# Greasy Groove, Charged Rim: Designing a Binder for a CheW-like Domain

The target is a CheW-like domain-containing protein from unclassified Betaproteobacteria. The site poses a mixed chemical problem. Its helices offer an oily surface built from L7, F10, L14, I18 and A21, and nearby strands add L31 and V50. Around that surface sit charged residues of both signs: K4, K17, R73 and R121 are positive, E49 and E104 negative. A binder has to cover the oil without stranding polar groups, and it has to meet each charge with something suitable.

The binder is an 82-residue helical miniprotein. Helices 2 and 4 lie against the target's helices, while helix 1 and the loop after it run beside the strand residues around L120. Every structure here is a model's prediction, and every effect on binding was computed from such models, not measured.

Target sequence: MVRKTSLREFQQALAAKIADAGGETAPHARLGVQSGGRLWLIRLDEAGEVLPVPEITPVPLTRPWFIGMANIRGNLASVVDFAGFIGETATERAPGCRLVLFAESFRIHSGLVVERMMGLRNILQFSAEPEGADRPWIRATFRDNEARRWYELDVRALVSDDDFLQVGI

Starting binder sequence: SAYEEMINASGESKEGKAILKIILMVRHTARVAEEDPKKARRLYNKVRKLVEKFVKENGEKKAKGLKELLDDLDAFVEQREQ

Computed backbone of the complex, before any changes:
């Protein structure tokens, strides 16, 4: 009898197959977001669901950038203001704000509030820059055709980062 | 979903946009299948038509990976229908 495949297992298997299924386009596609005065790129296999910002319950004695907990279809997720985390002015809530959950493969119920979605971007059309990765969770830095700088987020490094994990004060 | 606006912002070729759309819809359909298998079956049928169009326009060899994803999605949805 074939065992029932979980959503996490399915998404994990899908992520492994993207290079085979997506030709040259999908491995180089990134989710673009704006946060903390910077433009960010997130690999499709590291980003999960993108949602409007839900109602968030604050948690006492946590860093200001730790916004709190949200109920997402019956599962509690921790919600981080990414701009606040990187040391910039806290994100102002506006209709364009989004919650970007981390991919199901990380087995983490957490996500980032960002100021705005910037659409999917193909980094083959960008120029890589040797400088600009000033944090351990920045994988690479790029310039687009309009000379705007983009920072590629390393989600695995972020969710393991000591500063990110220290939500208590 | 709002993914169509995001895909159009990518600047990709017609072939590249089609691949991205199919991948994003597969991910979405799988999430829906956890809560609403009937809706997921309807979404699966939309994905199947997109893959069939891709085969027609680009050939069977280029579509091999996409057809494998479609088969995986079919099985995933079927498990939730039973």
């Amino acid at each position: 009898m074939v065992r029932k495949t979980s959503l996490r297992e399915f998404q994990q298997a899908l992520a492994a197959k993207i290079a085979d299924a997506g030709g040259e386009t999908a491995p180089h596609a990134r989710l673009g977001v704006q946060s903390g005065g910077r433009l960010w790129l997130i690999r499709l296999d590291e980003a999960g669901e993108v949602l409007p910002v839900p109602e968030i319950t604050p948690v006492p004695l946590t860093r200001p950038w730790f916004i709190g907990m949200a109920n997402i279809r019956g599962n509690l997720a921790s919600v981080v203001d990414f701009a606040g985390f990187i040391g910039e002015t806290a994100t102002e809530r506006a209709p364009g704000c989004r919650l970007v959950l981390f991919a199901e493969s990380f087995r983490i119920h957490s996500g980032l509030v960002v100021e705005r979605m910037m659409g999917l971007r193909n980094i083959l059309q960008f120029s890589a820059e040797p400088e600009g990765a000033d944090r351990p969770w920045i994988r690479a830095t790029f310039r687009d055709n309009e000379a705007r700088r983009w920072y590629e987020l390393d989600v695995r490094a972020l969710v393991s980062d000591d500063d990110f994990l220290q939500v208590g004060i | 979903s709002a993914y169509e606006e995001m895909i159009n912002a990518s600047g990709e070729s017609k072939e590249g946009k089609a691949i991205l759309k199919i991948i994003l819809m597969v991910r979405h359909t799988a999430r829906v299948a956890e809560e609403d298998p009937k809706k997921a079956r309807r979404l699966y049928n939309k994905v199947r038509k997109l893959v069939e169009k891709f085969v027609k326009e680009n050939g069977e060899k280029k579509a091999k990976g996409l057809k494998e994803l479609l088969d995986d999605l079919d099985a995933f949805v079927e498990q939730r229908e039973q």

Single substitutions were tried one at a time, each on the running best, which at first was the starting design.

## The inner face of helix 2

The first step was G16Q, near the start of the binder's helix 2. It was strongly disfavored by the calculation, and the starting design stayed the running best. G16 had only a slight contact with the target's T25. With Q16 the model could no longer place the binder confidently, so there were no new contacts to read. A long polar side chain may simply have been too bulky where glycine had left room.

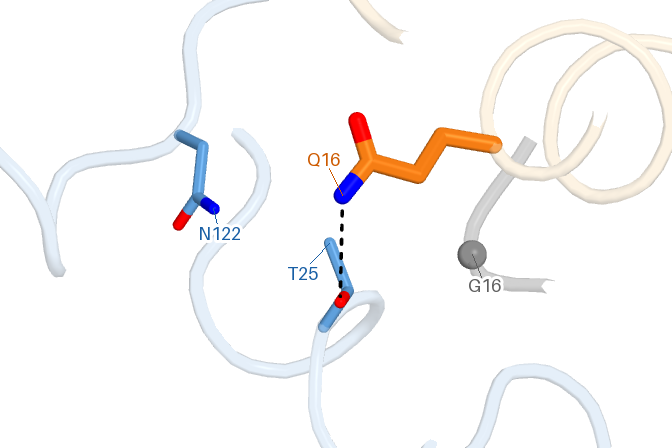
G16Q on the binder, with the target's T25 and N122. In every panel, a dashed line is a polar contact in that particular model; the text counts only contacts that most of the models share.

The next step, I23L, changed a residue in the middle of helix 2. It was predicted to destabilize the complex by a wide margin, and it was dropped. I23 had touched the target's G22 and A26 lightly. Leucine is just as oily and about the same size, yet the predicted pose lost its confidence. The contacts don't explain so large an effect; the different branching of the two side chains is one possible factor.

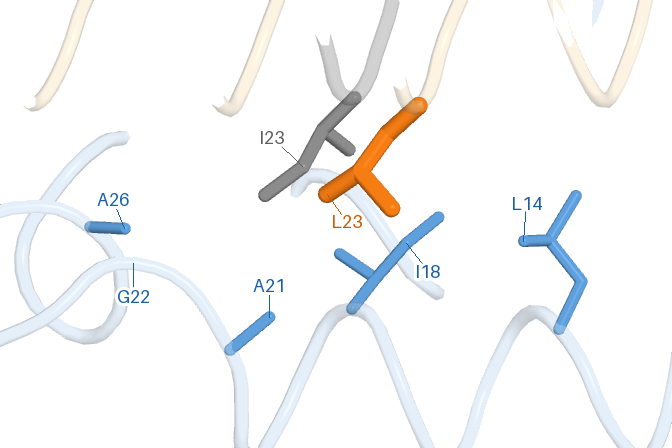
I23L on the binder, with the target's L14, I18, A21, G22 and A26.

## Helix 1 and the loop after it

M6T was tried on helix 1. It was expected to reduce affinity greatly, so the running best did not change. M6 had lain against the target's L31 and G119, and its backbone had hydrogen-bonded to the backbone of L120. No reliable pose came back for T6. Threonine is shorter and more polar, so it probably covered the oily L31 less well.

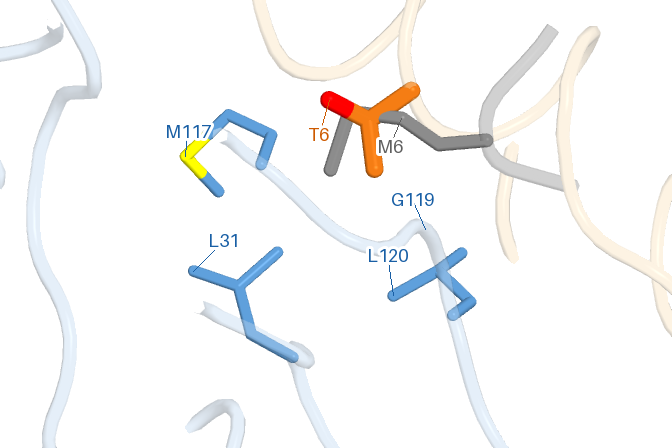
M6T on the binder, with the target's L31, M117, G119 and L120.

Attention then moved to the loop, with E12R. The calculation disfavored it heavily, and E12 was kept. E12 had rested against the target's T25 and N122 and hydrogen-bonded to N122. R12 gave no dependable placement. Its positive charge, close to the target's R121, may have been part of the trouble.

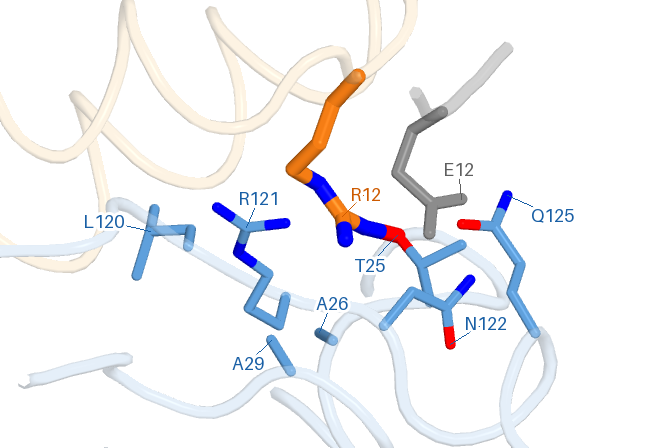
E12R on the binder, with the target's T25, A26, A29, L120, R121, N122 and Q125.

A gentler change followed at the same position, E12Q. This too was predicted to destabilize the complex severely, and the starting design remained the running best. Glutamine has nearly the shape of glutamate, without the charge, and it can still hydrogen-bond. The model nevertheless lost confidence in the pose, and the contacts offer no clear reason.

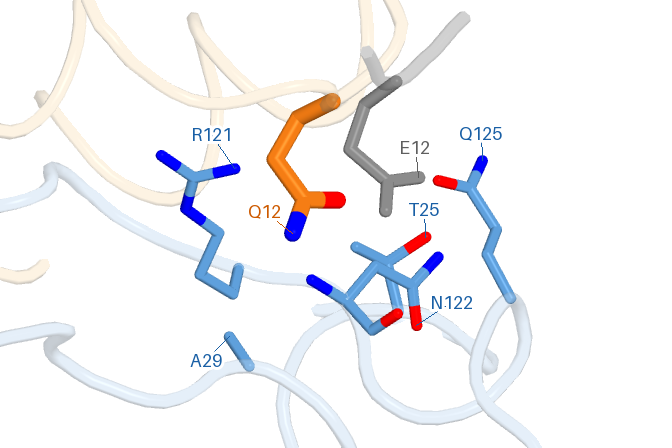
E12Q on the binder, with the target's T25, A29, R121, N122 and Q125.

## An acid on helix 4

D72N tested a charged residue on helix 4. It was expected to weaken affinity by a large amount, and it was not carried forward. D72 had formed a salt bridge with the target's K17. Asparagine is almost the same size but neutral, so it could not keep that charge pairing, which probably contributed to the loss of a confident pose.

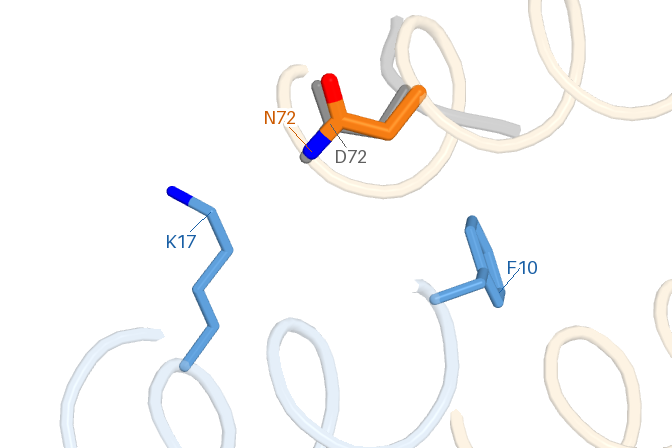
D72N on the binder, with the target's F10 and K17.

## Along helix 2

L20T returned to helix 2. It was disfavored by the calculation, clearly though less drastically than the steps before it, and L20 stayed. L20 had covered the target's T25 and A26. The pose with T20 was not trustworthy. Threonine is smaller and more polar, and so was likely a poorer cover for A26.

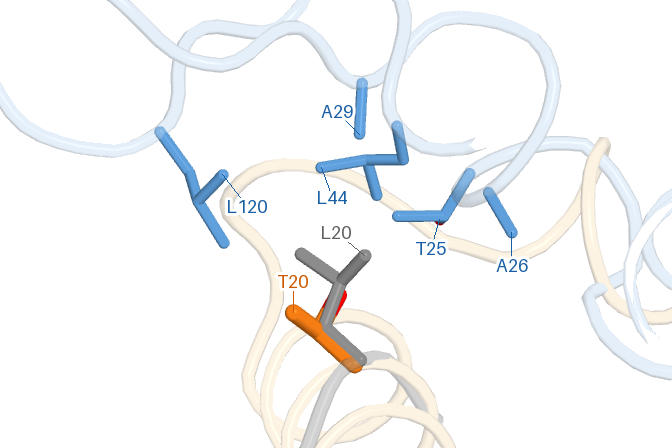
L20T on the binder, with the variant laid onto the earlier design's pose and the target's T25, A26, A29, L44 and L120.

A30H came next, further along the same helix. It was predicted to destabilize the complex strongly, and the running best was unchanged. A30 is a small residue that had sat against the target's F10. With H30, the model found no placement it could stand behind. Histidine is much larger and more polar, and there may have been no room for it beside F10.

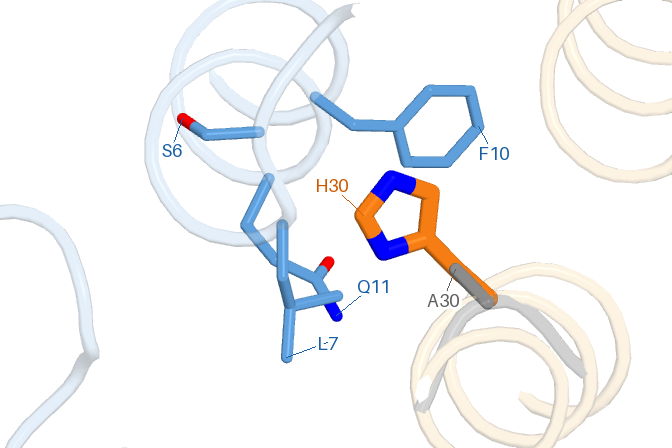
A30H on the binder, with the variant laid onto the earlier design's pose and the target's S6, L7, F10 and Q11.

With L24H, another oily residue on helix 2 was exchanged for histidine. A large drop in affinity was expected, and the substitution was set aside. L24 had made only a light contact with the target's L120, and the pose for H24 was uncertain. Putting a polar ring in place of an oily side chain may have cost something here, but so slight a contact does not account for the size of the effect.

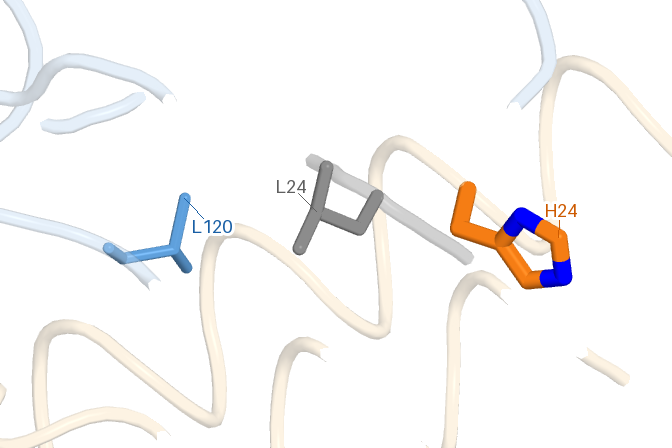
L24H on the binder, with the target's L120.

## Position 31, beside the strands

R31Q changed a residue on helix 2 that faced both oil and charge. The calculation disfavored it strongly, so R31 was retained. R31 had lain along the target's L7, G48 and E49 and formed a salt bridge with E104. The model was not confident about where Q31 would sit. Glutamine gave up the charge that paired with E104 without adding any oily surface in return.

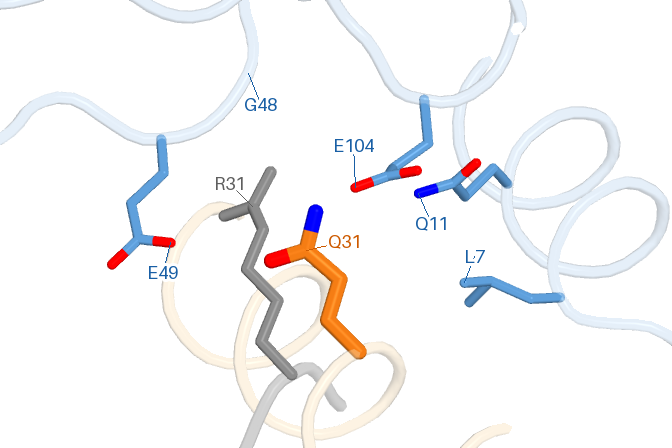
R31Q on the binder, with the target's L7, Q11, G48, E49 and E104.

The same position was then given an aromatic residue, R31W. This substitution was favored by the calculation, by a plain margin, and it became the running best. The salt bridge with E104 was gone, as was a hydrogen bond from the backbone of the binder's R27 to the target's Q11. In exchange, W31 covered L7, E49, L51, I72 and R73, and the binder's H28 gained a hydrogen bond to E49. The broad aromatic surface probably made up for the lost charge pairing.

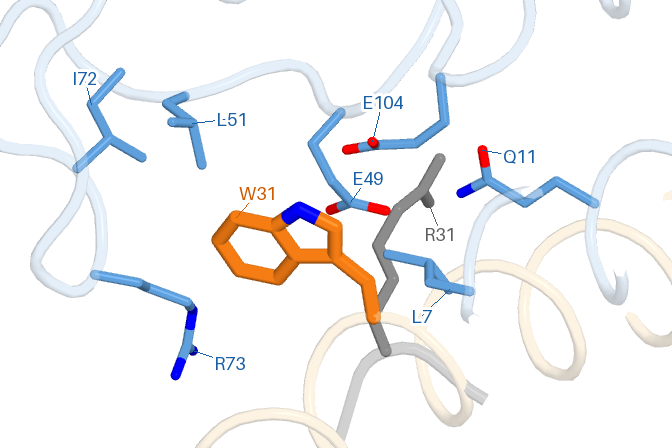
R31W on the binder, with the target's L7, Q11, E49, L51, I72, R73 and E104.

## The loop and the end of helix 4

E12D, now made with W31 in place, kept the loop residue's charge but shortened its side chain. It was expected to reduce affinity sharply, and E12 was kept once more. Without a confident pose for D12, the fate of the contacts with T25 and N122 is unknown. The shorter side chain may not have reached them as well.

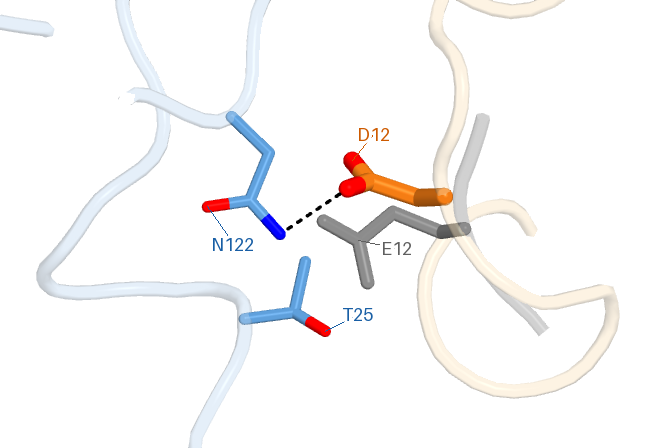
E12D on the binder, with the target's T25 and N122.

F76Y added a single hydroxyl group to an aromatic residue on helix 4. It was predicted to destabilize the complex to a moderate degree, and F76 remained. Y76 still covered the target's T5, S6, L7 and F10, and its side chain gained a hydrogen bond to the backbone of L7. The binder's E34, however, lost its own hydrogen bond to that same backbone. The new bond may therefore have replaced an old one without adding to the total.

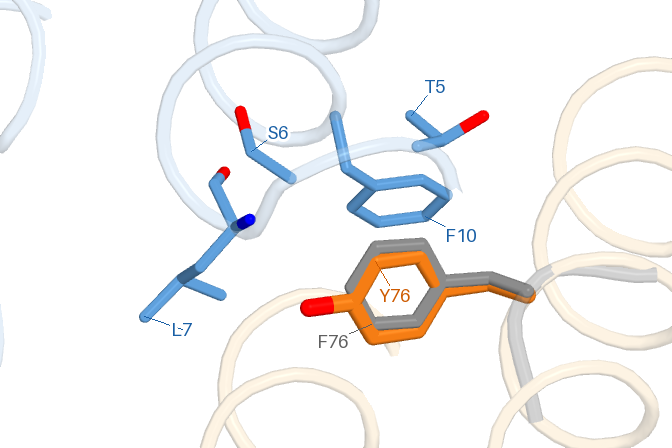
F76Y on the binder, with the target's T5, S6, L7 and F10.

Q79R lay close by on helix 4. The calculation disfavored it, again plainly but not drastically, and the running best stood. Q79 had rested on the target's K4 and hydrogen-bonded through its side chain to the backbone of T5. R79 still touched K4 but lost the bond to T5, and the binder's R80 now sat close to K4 as well. Crowding positive charge around a lysine is a likely cost.

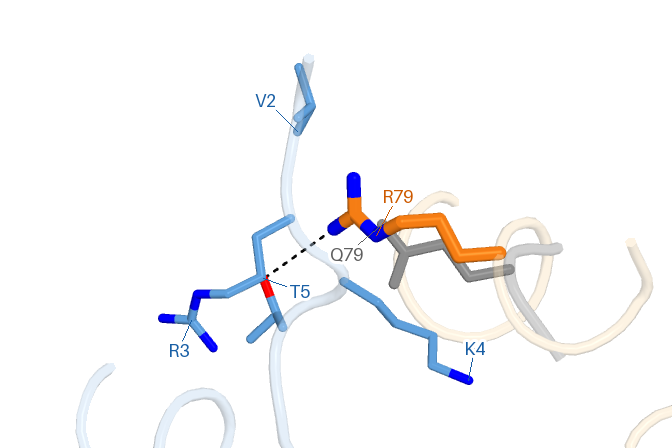
Q79R on the binder, with the target's V2, R3, K4 and T5.

W31E tested the tryptophan against an acidic residue. It was expected to reduce affinity greatly, and W31 was kept. E31 touched only L7, losing E49, L51, I72 and R73, and the hydrogen bond from H28 to E49 disappeared too. Glutamate offers far less surface than tryptophan, and its negative charge does not suit a position near E49.

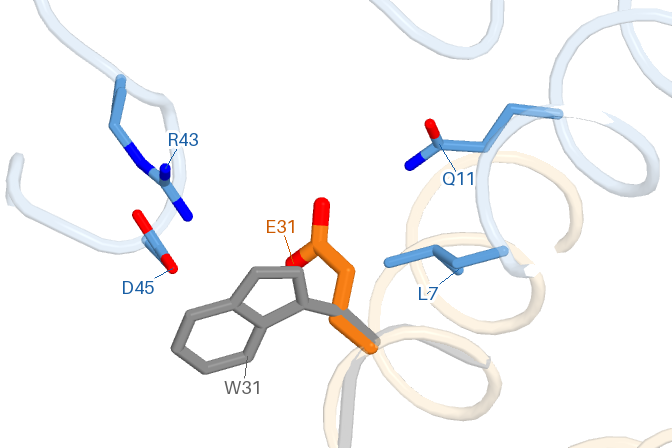
W31E on the binder, with the old binder laid onto the new pose and the target's L7, Q11, R43 and D45.

Q79L then tried an oily side chain at the end of helix 4. It was predicted to destabilize the complex, by a plain margin, and Q79 stayed. L79 still lay against K4, but it could not hydrogen-bond to the backbone of T5. The binder's M6 picked up a contact with M117 elsewhere, which evidently did not compensate.

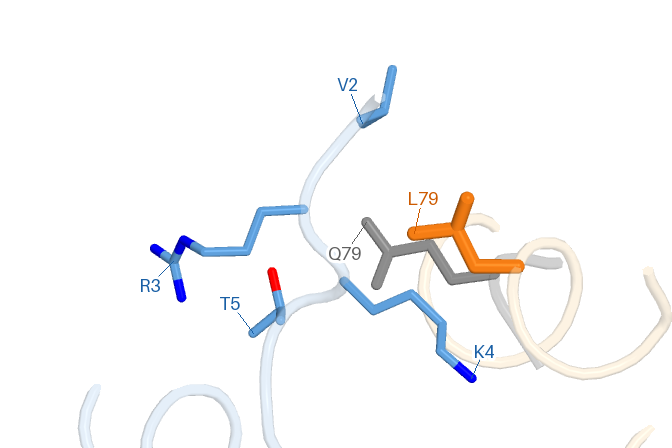
Q79L on the binder, with the target's V2, R3, K4 and T5.

E12F placed an aromatic ring in the loop. It was strongly favored by the calculation and became the running best. F12 gave up the hydrogen bond to N122 but covered T25, A29, L120, R121 and N122. The binder's A2 and Y3 now reached V50, and the side chain of Y3 hydrogen-bonded to the backbone of G48. The backbone hydrogen bonds from M6 and S10 to L120 were lost. The larger aromatic contact probably outweighed them.

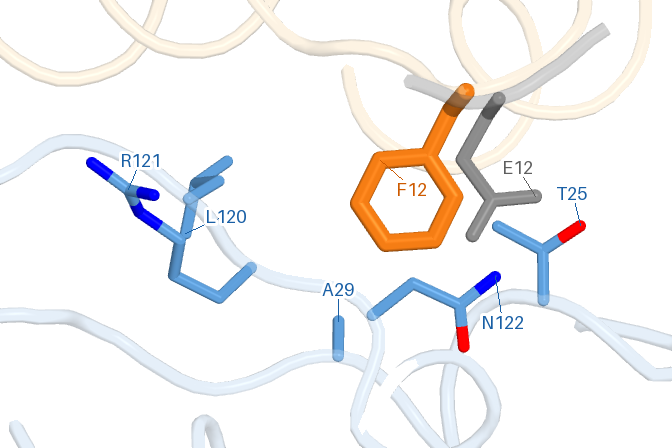
E12F on the binder, with the target's T25, A29, L120, R121 and N122.

That was the final step, and the best design overall carries R31W and E12F. It is predicted to bind far better than the starting design, with a confident modelled interface.

Final binder sequence: SAYEEMINASGFSKEGKAILKIILMVRHTAWVAEEDPKKARRLYNKVRKLVEKFVKENGEKKAKGLKELLDDLDAFVEQREQ

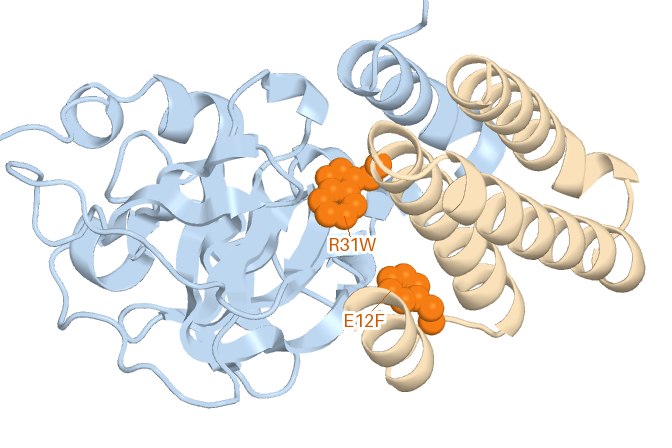
The whole final complex, with the target in pale blue, the binder in pale orange and the substituted side chains E12F and R31W as orange spheres.

## What this target wants from a binder

The predictions favor broad aromatic side chains at two positions on the edge of the site. At position 12, phenylalanine spread over T25, A29 and L120, while arginine, glutamine and aspartate all did worse than glutamate. Phenylalanine was tried only with W31 present, so its benefit beside R31 is unknown. At position 31, tryptophan beat arginine, and glutamine and glutamate both fell short, which suggests that broad coverage matters more here than a single charge pair.

On the inner face of helix 2, the predictions favor keeping L20, I23 and L24 oily and leaving G16 and A30 small. M6 on helix 1 also seems best left oily. Each of these rests on a single substitution, and the I23L result warns that even a close relative may not fit.

Helix 4 calls for more specific chemistry. An acid at position 72 suits K17, and a plain phenylalanine at 76 suits the patch around L7 and F10. At position 79, the predictions favor a neutral side chain that can hydrogen-bond to the backbone of T5; leucine lacked that ability, and arginine brought more positive charge towards K4. The things to avoid are polar replacements on the oily face, bulk where the helices run close, and charge placed beside its own kind.